The target is a SUKH-3 domain-containing protein from Actinomycetes.

Target sequence: MRGPWRMRFAEAGLIMHEAAERFLAEFGGLYVNVHGPGISVARTPFEFDPELLIGEEDRFTAWSEEIGRHIFPLGELDEGRHDLGIDEFSEIYLVDRWAATFGRMPQAMENLVLGVKPRRLTG

Starting minibinder sequence: MKDKLKLKIPKKGKIKLKLTTPGETVEVKTKEAPKDPEKKIKTMLKLAPLNIKPIEITVGNTTLYVEYNEEKGIYEVKEEY

Predicted starting complex, target first:
Amino acid sequence: MRGPWRMRFAEAGLIMHEAAERFLAEFGGLYVNVHGPGISVARTPFEFDPELLIGEEDRFTAWSEEIGRHIFPLGELDEGRHDLGIDEFSEIYLVDRWAATFGRMPQAMENLVLGVKPRRLTG
Amino acid sequence: MKDKLKLKIPKKGKIKLKLTTPGETVEVKTKEAPKDPEKKIKTMLKLAPLNIKPIEITVGNTTLYVEYNEEKGIYEVKEEY
Repeated sequence: MRGPWRMRFAEAGLIMHEAAERFLAEFGGLYVNVHGPGISVARTPFEFDPELLIGEEDRFTAWSEEIGRHIFPLGELDEGRHDLGIDEFSEIYLVDRWAATFGRMPQAMENLVLGVKPRRLTG
Repeated sequence: MKDKLKLKIPKKGKIKLKLTTPGETVEVKTKEAPKDPEKKIKTMLKLAPLNIKPIEITVGNTTLYVEYNEEKGIYEVKEEY
């Protein structure tokens, strides 16, 4: 199902690549409510809904340029404290004023659910 | 051949998957009713720990309690509301 966000992001230069399309076709619209101690960080809720990130396009284009990847918006982590994104290689990122990687799918999903600290990127 | 999901799944409704063990809370839910509930449930189960713990699955107004049967490799219904 396509929402209005796809056109909005495309207008800002964020083109939904094939990895993002496959990810959102499978996981889009899911809310995961986890809490408690994780493997290396506390587990926190997350959800996959790109519409939540309308208005945040500049953050994604800036990090895409910095990292040399095409990071497409996915949703939010920790009740909106951090954004989530995916690049063309299915690598999942925490995106904020700083960025970190959860690794590539499918391992990235396990890291989100189980509370594994993402690796901070230099930037 | 892979084992099948052996559940009478309603054709409509939002889905909520909840792990029902003491001291541990994992809940996965859909924001909208999916077109293919069985396929969506299989996806949602990838987000829950795979073990002997009971899982509560709600589709619309129907709630199923299921457990993973390691010998058969499938989730089995334990009771239905």

All structures and outcomes described here are computational predictions for the binding interface, and none has been measured.

## Mutant 1: three isoleucines

The computed result of V28I, T30I and E32I is much weaker binding to the target. In the starting design, the first incumbent, binder V28 and T30 lie on the second strand against target V32 and L30, while loop residue E32 only grazes target M1. The mutant cannot be placed reliably on the target. Larger side chains may crowd the paired strands, but no single mutation can be blamed.

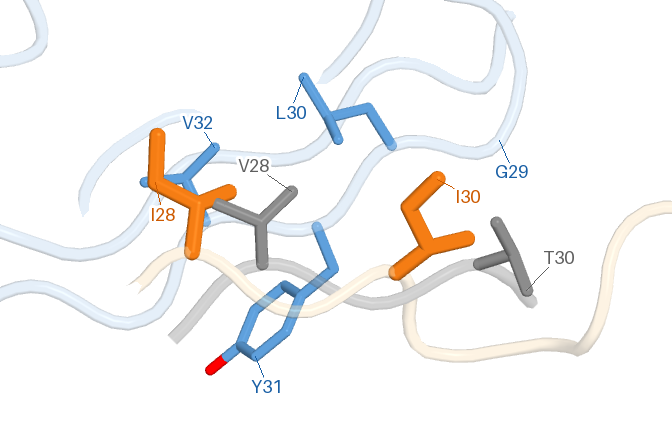
V28I and T30I beside target G29, L30, Y31 and V32, with old side chains in gray, new ones in orange and target residues in blue. In every panel, a dashed line is a polar contact in that particular model; a bond that most other predictions lack is treated as absent in the text.

## Mutant 2: strand, loop and helix

According to the structural model, V26P, E32Q and L47F greatly decrease binding. In the incumbent, binder V26 rests on target V34, and L47, in the first helix, meets target F27 and M109. No dependable complex emerges for the mutant. Proline suits strands poorly and phenylalanine needs more room than leucine, so either could contribute.

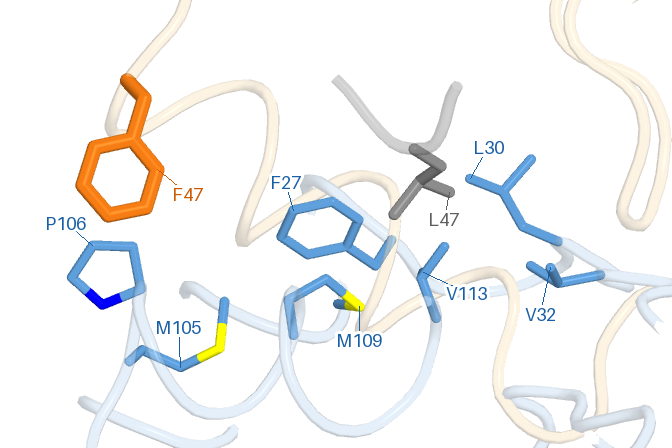
L47F, overlaid on the incumbent's pose, near target F27, L30, V32, M109 and V113.

## Mutant 3: position 52

Versus the incumbent, the I52T mutant is probably the stronger binder. This binder loop position makes no persistent target contact as either isoleucine or threonine, so the contacts do not explain the gain. A smaller, polar residue may simply suit the loop better. I52T is carried forward.

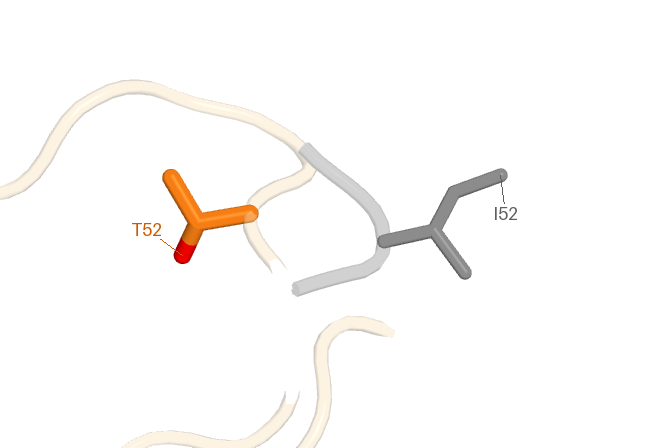
I52T, with the previous binder overlaid on the new pose and no target residue close enough to draw.

## Mutant 4: positions 27, 29, 31 and 47

The predicted effect of E27Q, K29A, K31Y and L47F is to reduce binding sharply. The incumbent's E27, K29 and K31 form backbone hydrogen bonds with target N33, Y31 and G29, respectively. Binder K29 also leans on target Y31, K31 forms salt bridges with target E47 and D49, and L47 touches target M109. The mutant's placement is uncertain, but alanine offers little packing surface and tyrosine cannot replace a positive charge.

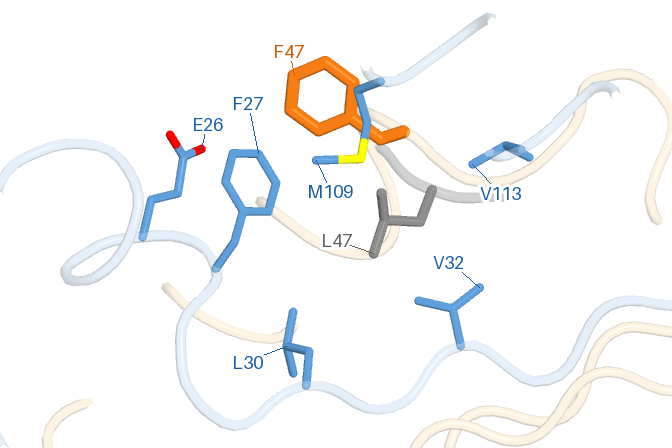
L47F, superposed on the incumbent's pose, among target E26, F27, L30, V32, M109 and V113.

## Mutant 5: positions 27, 32, 44 and 47

Our model suggests that E27S, E32F, M44N and L47F severely hinder recognition of the target. In the incumbent, binder E27 pairs with target N33, E32 has no lasting contact, and helix residues M44 and L47 cover target L30 and M109. The model finds no convincing arrangement for the mutant. Polar asparagine is plausibly a poor partner for target L30, and L47F recurs, though again in company.

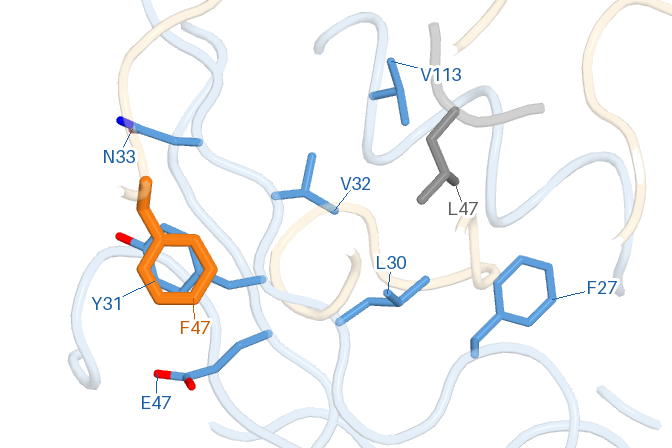
L47F, overlaid on the incumbent's pose, with target F27, L30, V32 and V113 among the residues drawn.

## Mutant 6: basic residues and a tyrosine

If the binder is given V26K, E32Y, K40R and M44K, it will likely bind far worse. Two of these put lysine where the incumbent has hydrophobic contacts, binder V26 on target V34 and binder M44 on target L30. Binder K40 donates a hydrogen bond to the backbone of target E26, while E32 is unengaged. Charge against nonpolar surface is a possible cause, although the mutant yields no trustworthy complex to inspect.

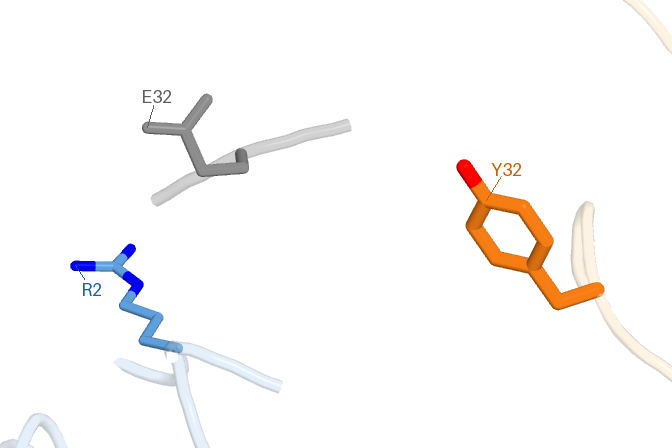
E32Y, superposed on the incumbent's pose, near target R2.

## Mutant 7: position 28

For V28A alone, the calculation gives much weaker binding. Binder V28 sits against target V32 in the strand pairing, and with alanine there the binder has no well-defined position on the target. Valine both favors strand geometry and supplies a compact hydrophobic surface. Removing its two methyl groups probably sacrifices some of each.

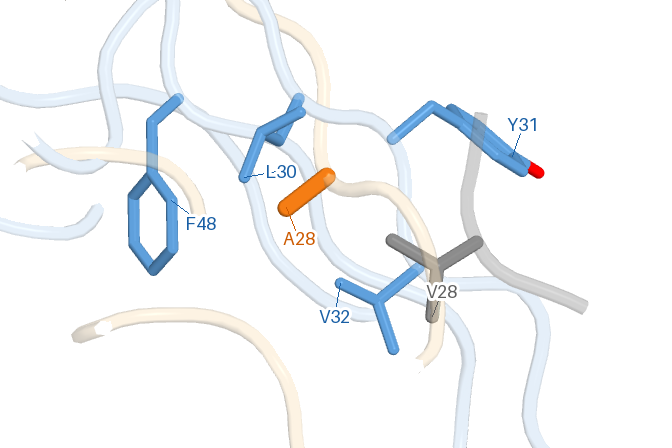
V28A, overlaid on the incumbent's pose, beside target L30, Y31, V32 and F48.

## Mutant 8: along the second strand

According to the structural model, E24D, E27P, V28Y and E32T decrease binding drastically. The incumbent's E24 forms a salt bridge with target R43, its E27 pairs with target N33, and its V28 meets target V32; E32 makes no regular contact. The mutant's binding mode is unresolved. Aspartate has a shorter reach, proline lacks the amide hydrogen used in strand pairing, and tyrosine is much bulkier than valine, so several explanations remain open.

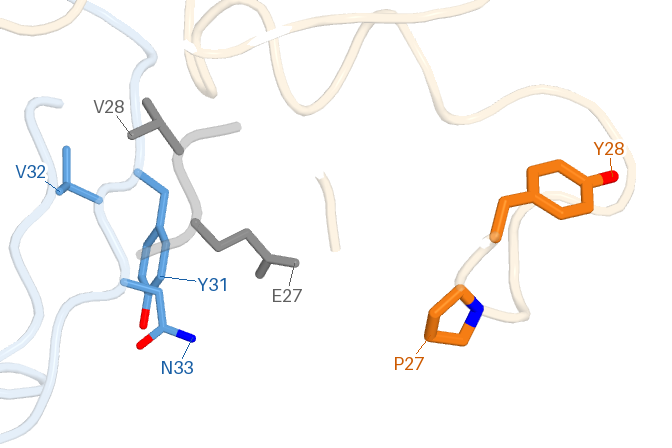
V28Y and E27P, superposed on the incumbent's pose, opposite target Y31, V32 and N33.

## Mutant 9: positions 3, 9 and 62

Versus the incumbent, the mutant bearing D3E, I9L and T62V is probably a far weaker binder. Binder loop residues D3 and I9 and fourth-strand residue T62 have no sustained target contacts, yet the mutant cannot be positioned with confidence. The contacts offer no explanation, and an effect on the binder's own fold is only a conjecture.

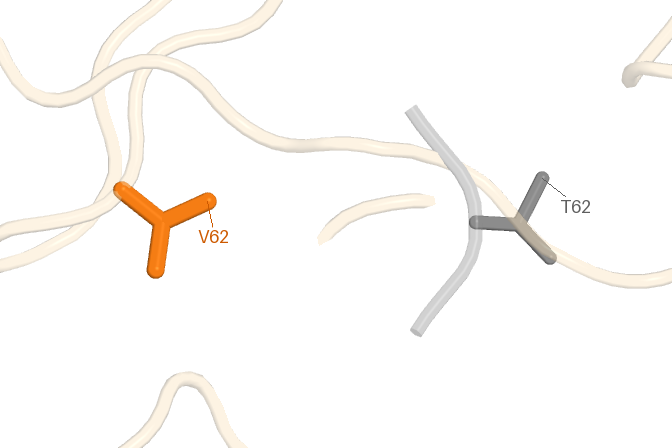
T62V, overlaid on the incumbent's pose, with no target residue close enough to draw.

## Mutant 10: positions 24, 27 and 30

What E24M, E27Q and T30L are expected to do to binding is reduce it greatly. No reliable complex is obtained, but methionine cannot keep binder E24's salt bridge to target R43. Glutamine could in principle retain the backbone bond to target N33, whereas leucine adds bulk where binder T30 meets target L30. Lost charge pairing and crowding are both plausible.

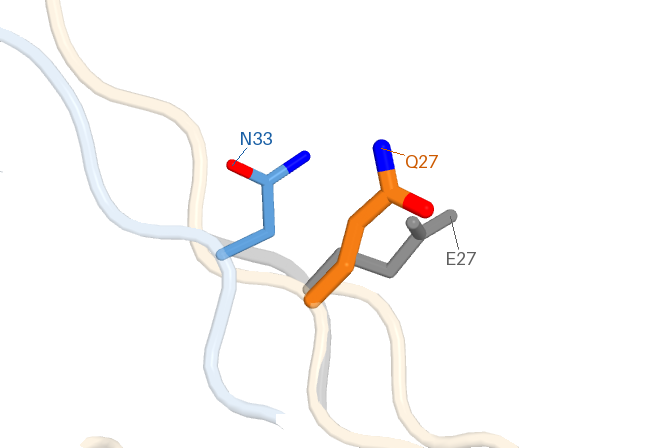
E27Q beside target N33.

## Mutant 11: position 31

Our model suggests that K31W strongly hinders recognition of the target. Binder K31, in the loop just past the second strand, lies against target G29, hydrogen-bonds to its backbone and pairs with the carboxylates of target E47 and D49. The tryptophan mutant has no credible bound arrangement. This isolated change suggests that the acidic site needs a slender, positive side chain, consistent with the result for the mutant containing K31Y.

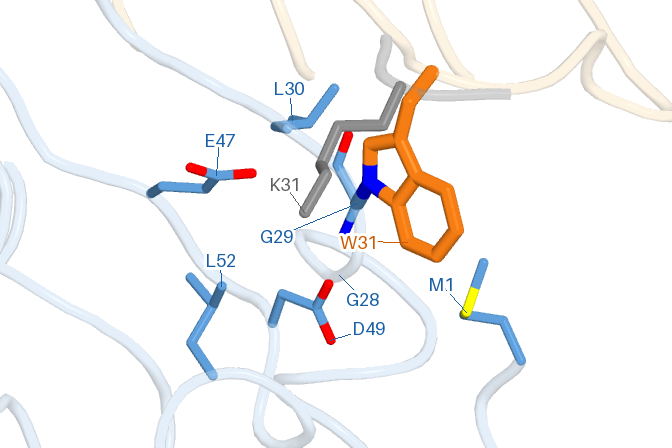
K31W near target G28, G29, L30, E47, D49 and L52.

## Mutant 12: positions 30, 31 and 47

Given T30H, K31Q and L47V, the binder will likely bind the target much worse. Its placement again becomes uncertain. Histidine introduces a ring where binder T30 meets target L30, and valine shortens the side chain that reaches target M109. Glutamine is slender but neutral, so it cannot form binder K31's salt bridges to target E47 and D49. That fits a need for charge, although K31Q is not tested alone.

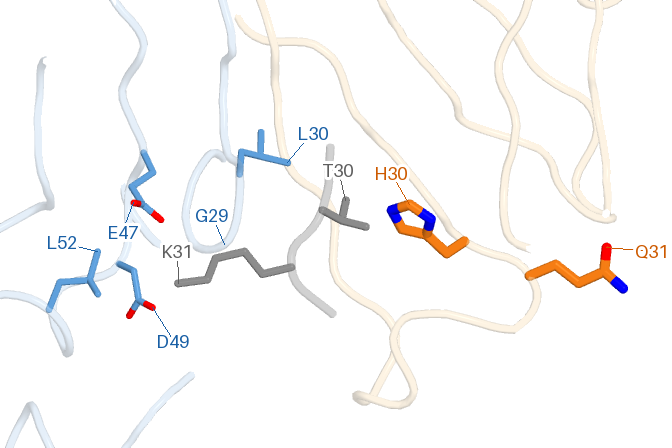
K31Q and T30H, superposed on the incumbent's pose, near target G29, L30, E47, D49 and L52.

## Mutant 13: positions 7, 14, 48 and 58

The computed result of L7I, K14P, A48I and T58E is tighter binding. The first three lie in binder loops and the last in the third strand, and none holds a steady target contact before or after mutation. The contacts therefore leave the gain unexplained, and it belongs to the group as a whole. All four join I52T in the new incumbent.

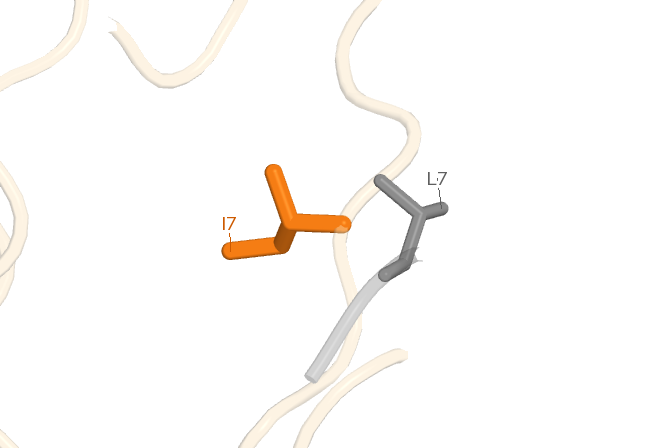
L7I, with no target residue close enough to draw.

## Mutant 14: positions 28, 32 and 49

According to the structural model, V28L, E32Y and P49I greatly decrease binding. The binder's new L28 still meets target V32, and its Y32 brushes target D49 and E51. However, I49 does not keep the proline's packing against target V113 and L114, and the unchanged binder T30 loses contact with target L30. These losses suggest a poorer fit at both strand and loop, without identifying which mutation is responsible.

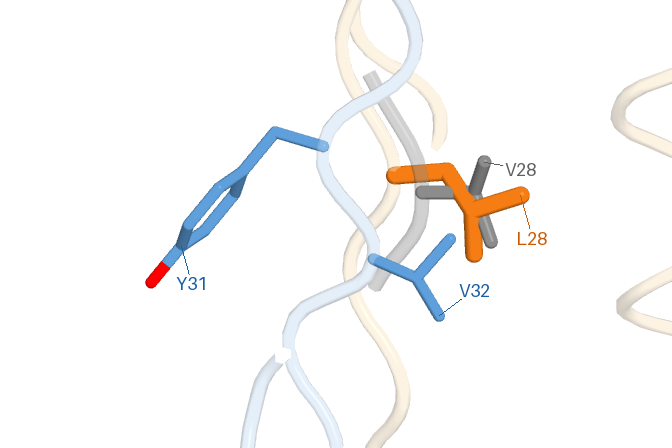
V28L beside target Y31 and V32.

## Mutant 15: the loop after the first helix

Versus the incumbent, the mutant with L50P, N51T and K53A is probably the stronger binder. None of the three original residues contacts the target consistently, and among their replacements only P50 lightly touches target L114. Elsewhere, binder K40 gains packing against target L30. A stiffer loop might seat the preceding helix better, though the individual contributions are unknown. All three mutations are retained.

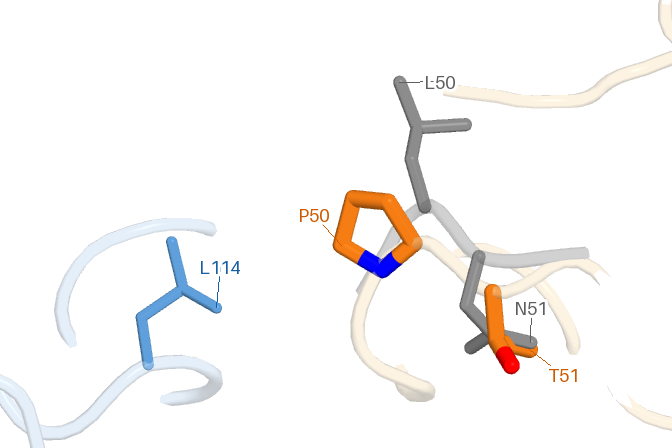
L50P and N51T near target L114.

## Mutant 16: positions 26, 27, 47 and 48

The expected effect of V26L, E27Y, L47V and I48V is to reduce binding sharply. Binder L26 keeps the contact with target V34, and Y27 preserves the backbone bond to target N33 while adding packing on target Y31 and N33. The incumbent's L47, however, reaches target F27, L30, V32 and M109, whereas valine reaches only M109. Binder position 48 loses its faint touch on target V113, K40 its packing on target L30, and T43 its hydrogen bond to target E26. The loosened helix contacts plausibly outweigh the added strand packing.

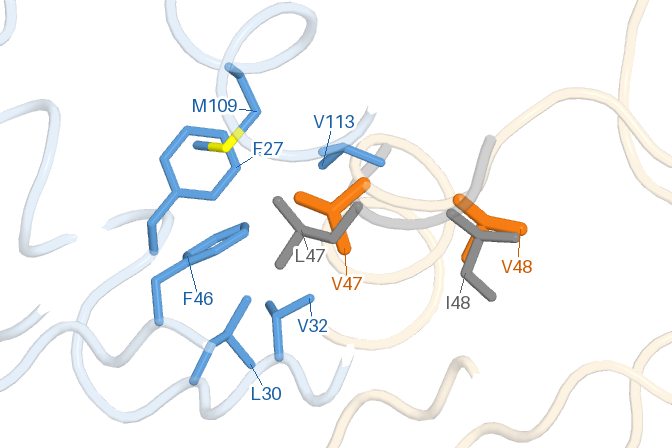
L47V and I48V among target F27, L30, V32, F46, M109 and V113.

## The resulting design and the target's preferences

The best design is mutant 15, which combines L7I, K14P, A48I, L50P, N51T, I52T, K53A and T58E. Its interface is modelled with confidence, and it is predicted to bind far better than the starting design.

Final sequence: MKDKLKIKIPKKGPIKLKLTTPGETVEVKTKEAPKDPEKKIKTMLKLIPPTTAPIEIEVGNTTLYVEYNEEKGIYEVKEEY

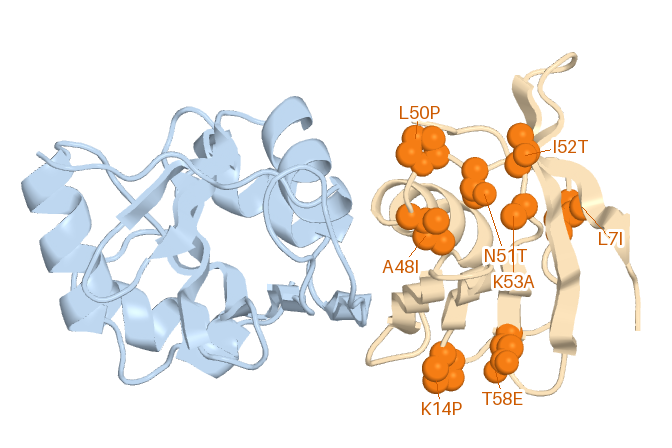
The final complex, with the target in pale blue, the binder in pale orange and side chains that differ from the start as orange spheres.

The predictions favor a binder strand that pairs with the target's own, using the backbones of binder positions 27, 29 and 31 to bond with target N33, Y31 and G29. Compact side chains at binder V26, V28 and T30 meet target V34, V32 and L30, and binder K29 lies on target Y31. Opposite charges flank this strand, with binder E24 facing target R43 and binder K31 facing target E47 and D49. Valine at 28 and lysine at 31 have the firmest support, since each is replaced in isolation.

On the binder's helix, the model favors hydrophobic M44 against target L30 and a leucine at 47 spanning target F27, L30, V32 and M109. Binder K40, T43 and K46 supply hydrogen bonds and a salt bridge to target E26, and binder P49 covers target V113 and L114.

The predictions argue against shrinking binder V28 or putting a neutral, bulky residue at position 31. More tentatively, because the evidence comes from combined mutations, they disfavor proline in the pairing strand, larger residues at 28 and 30, polar residues at 44, and phenylalanine or valine at 47. Every predicted gain leaves the main contact residues intact and alters positions with little or no target contact, mostly in loops, although mutant 9 shows that such changes can also be costly.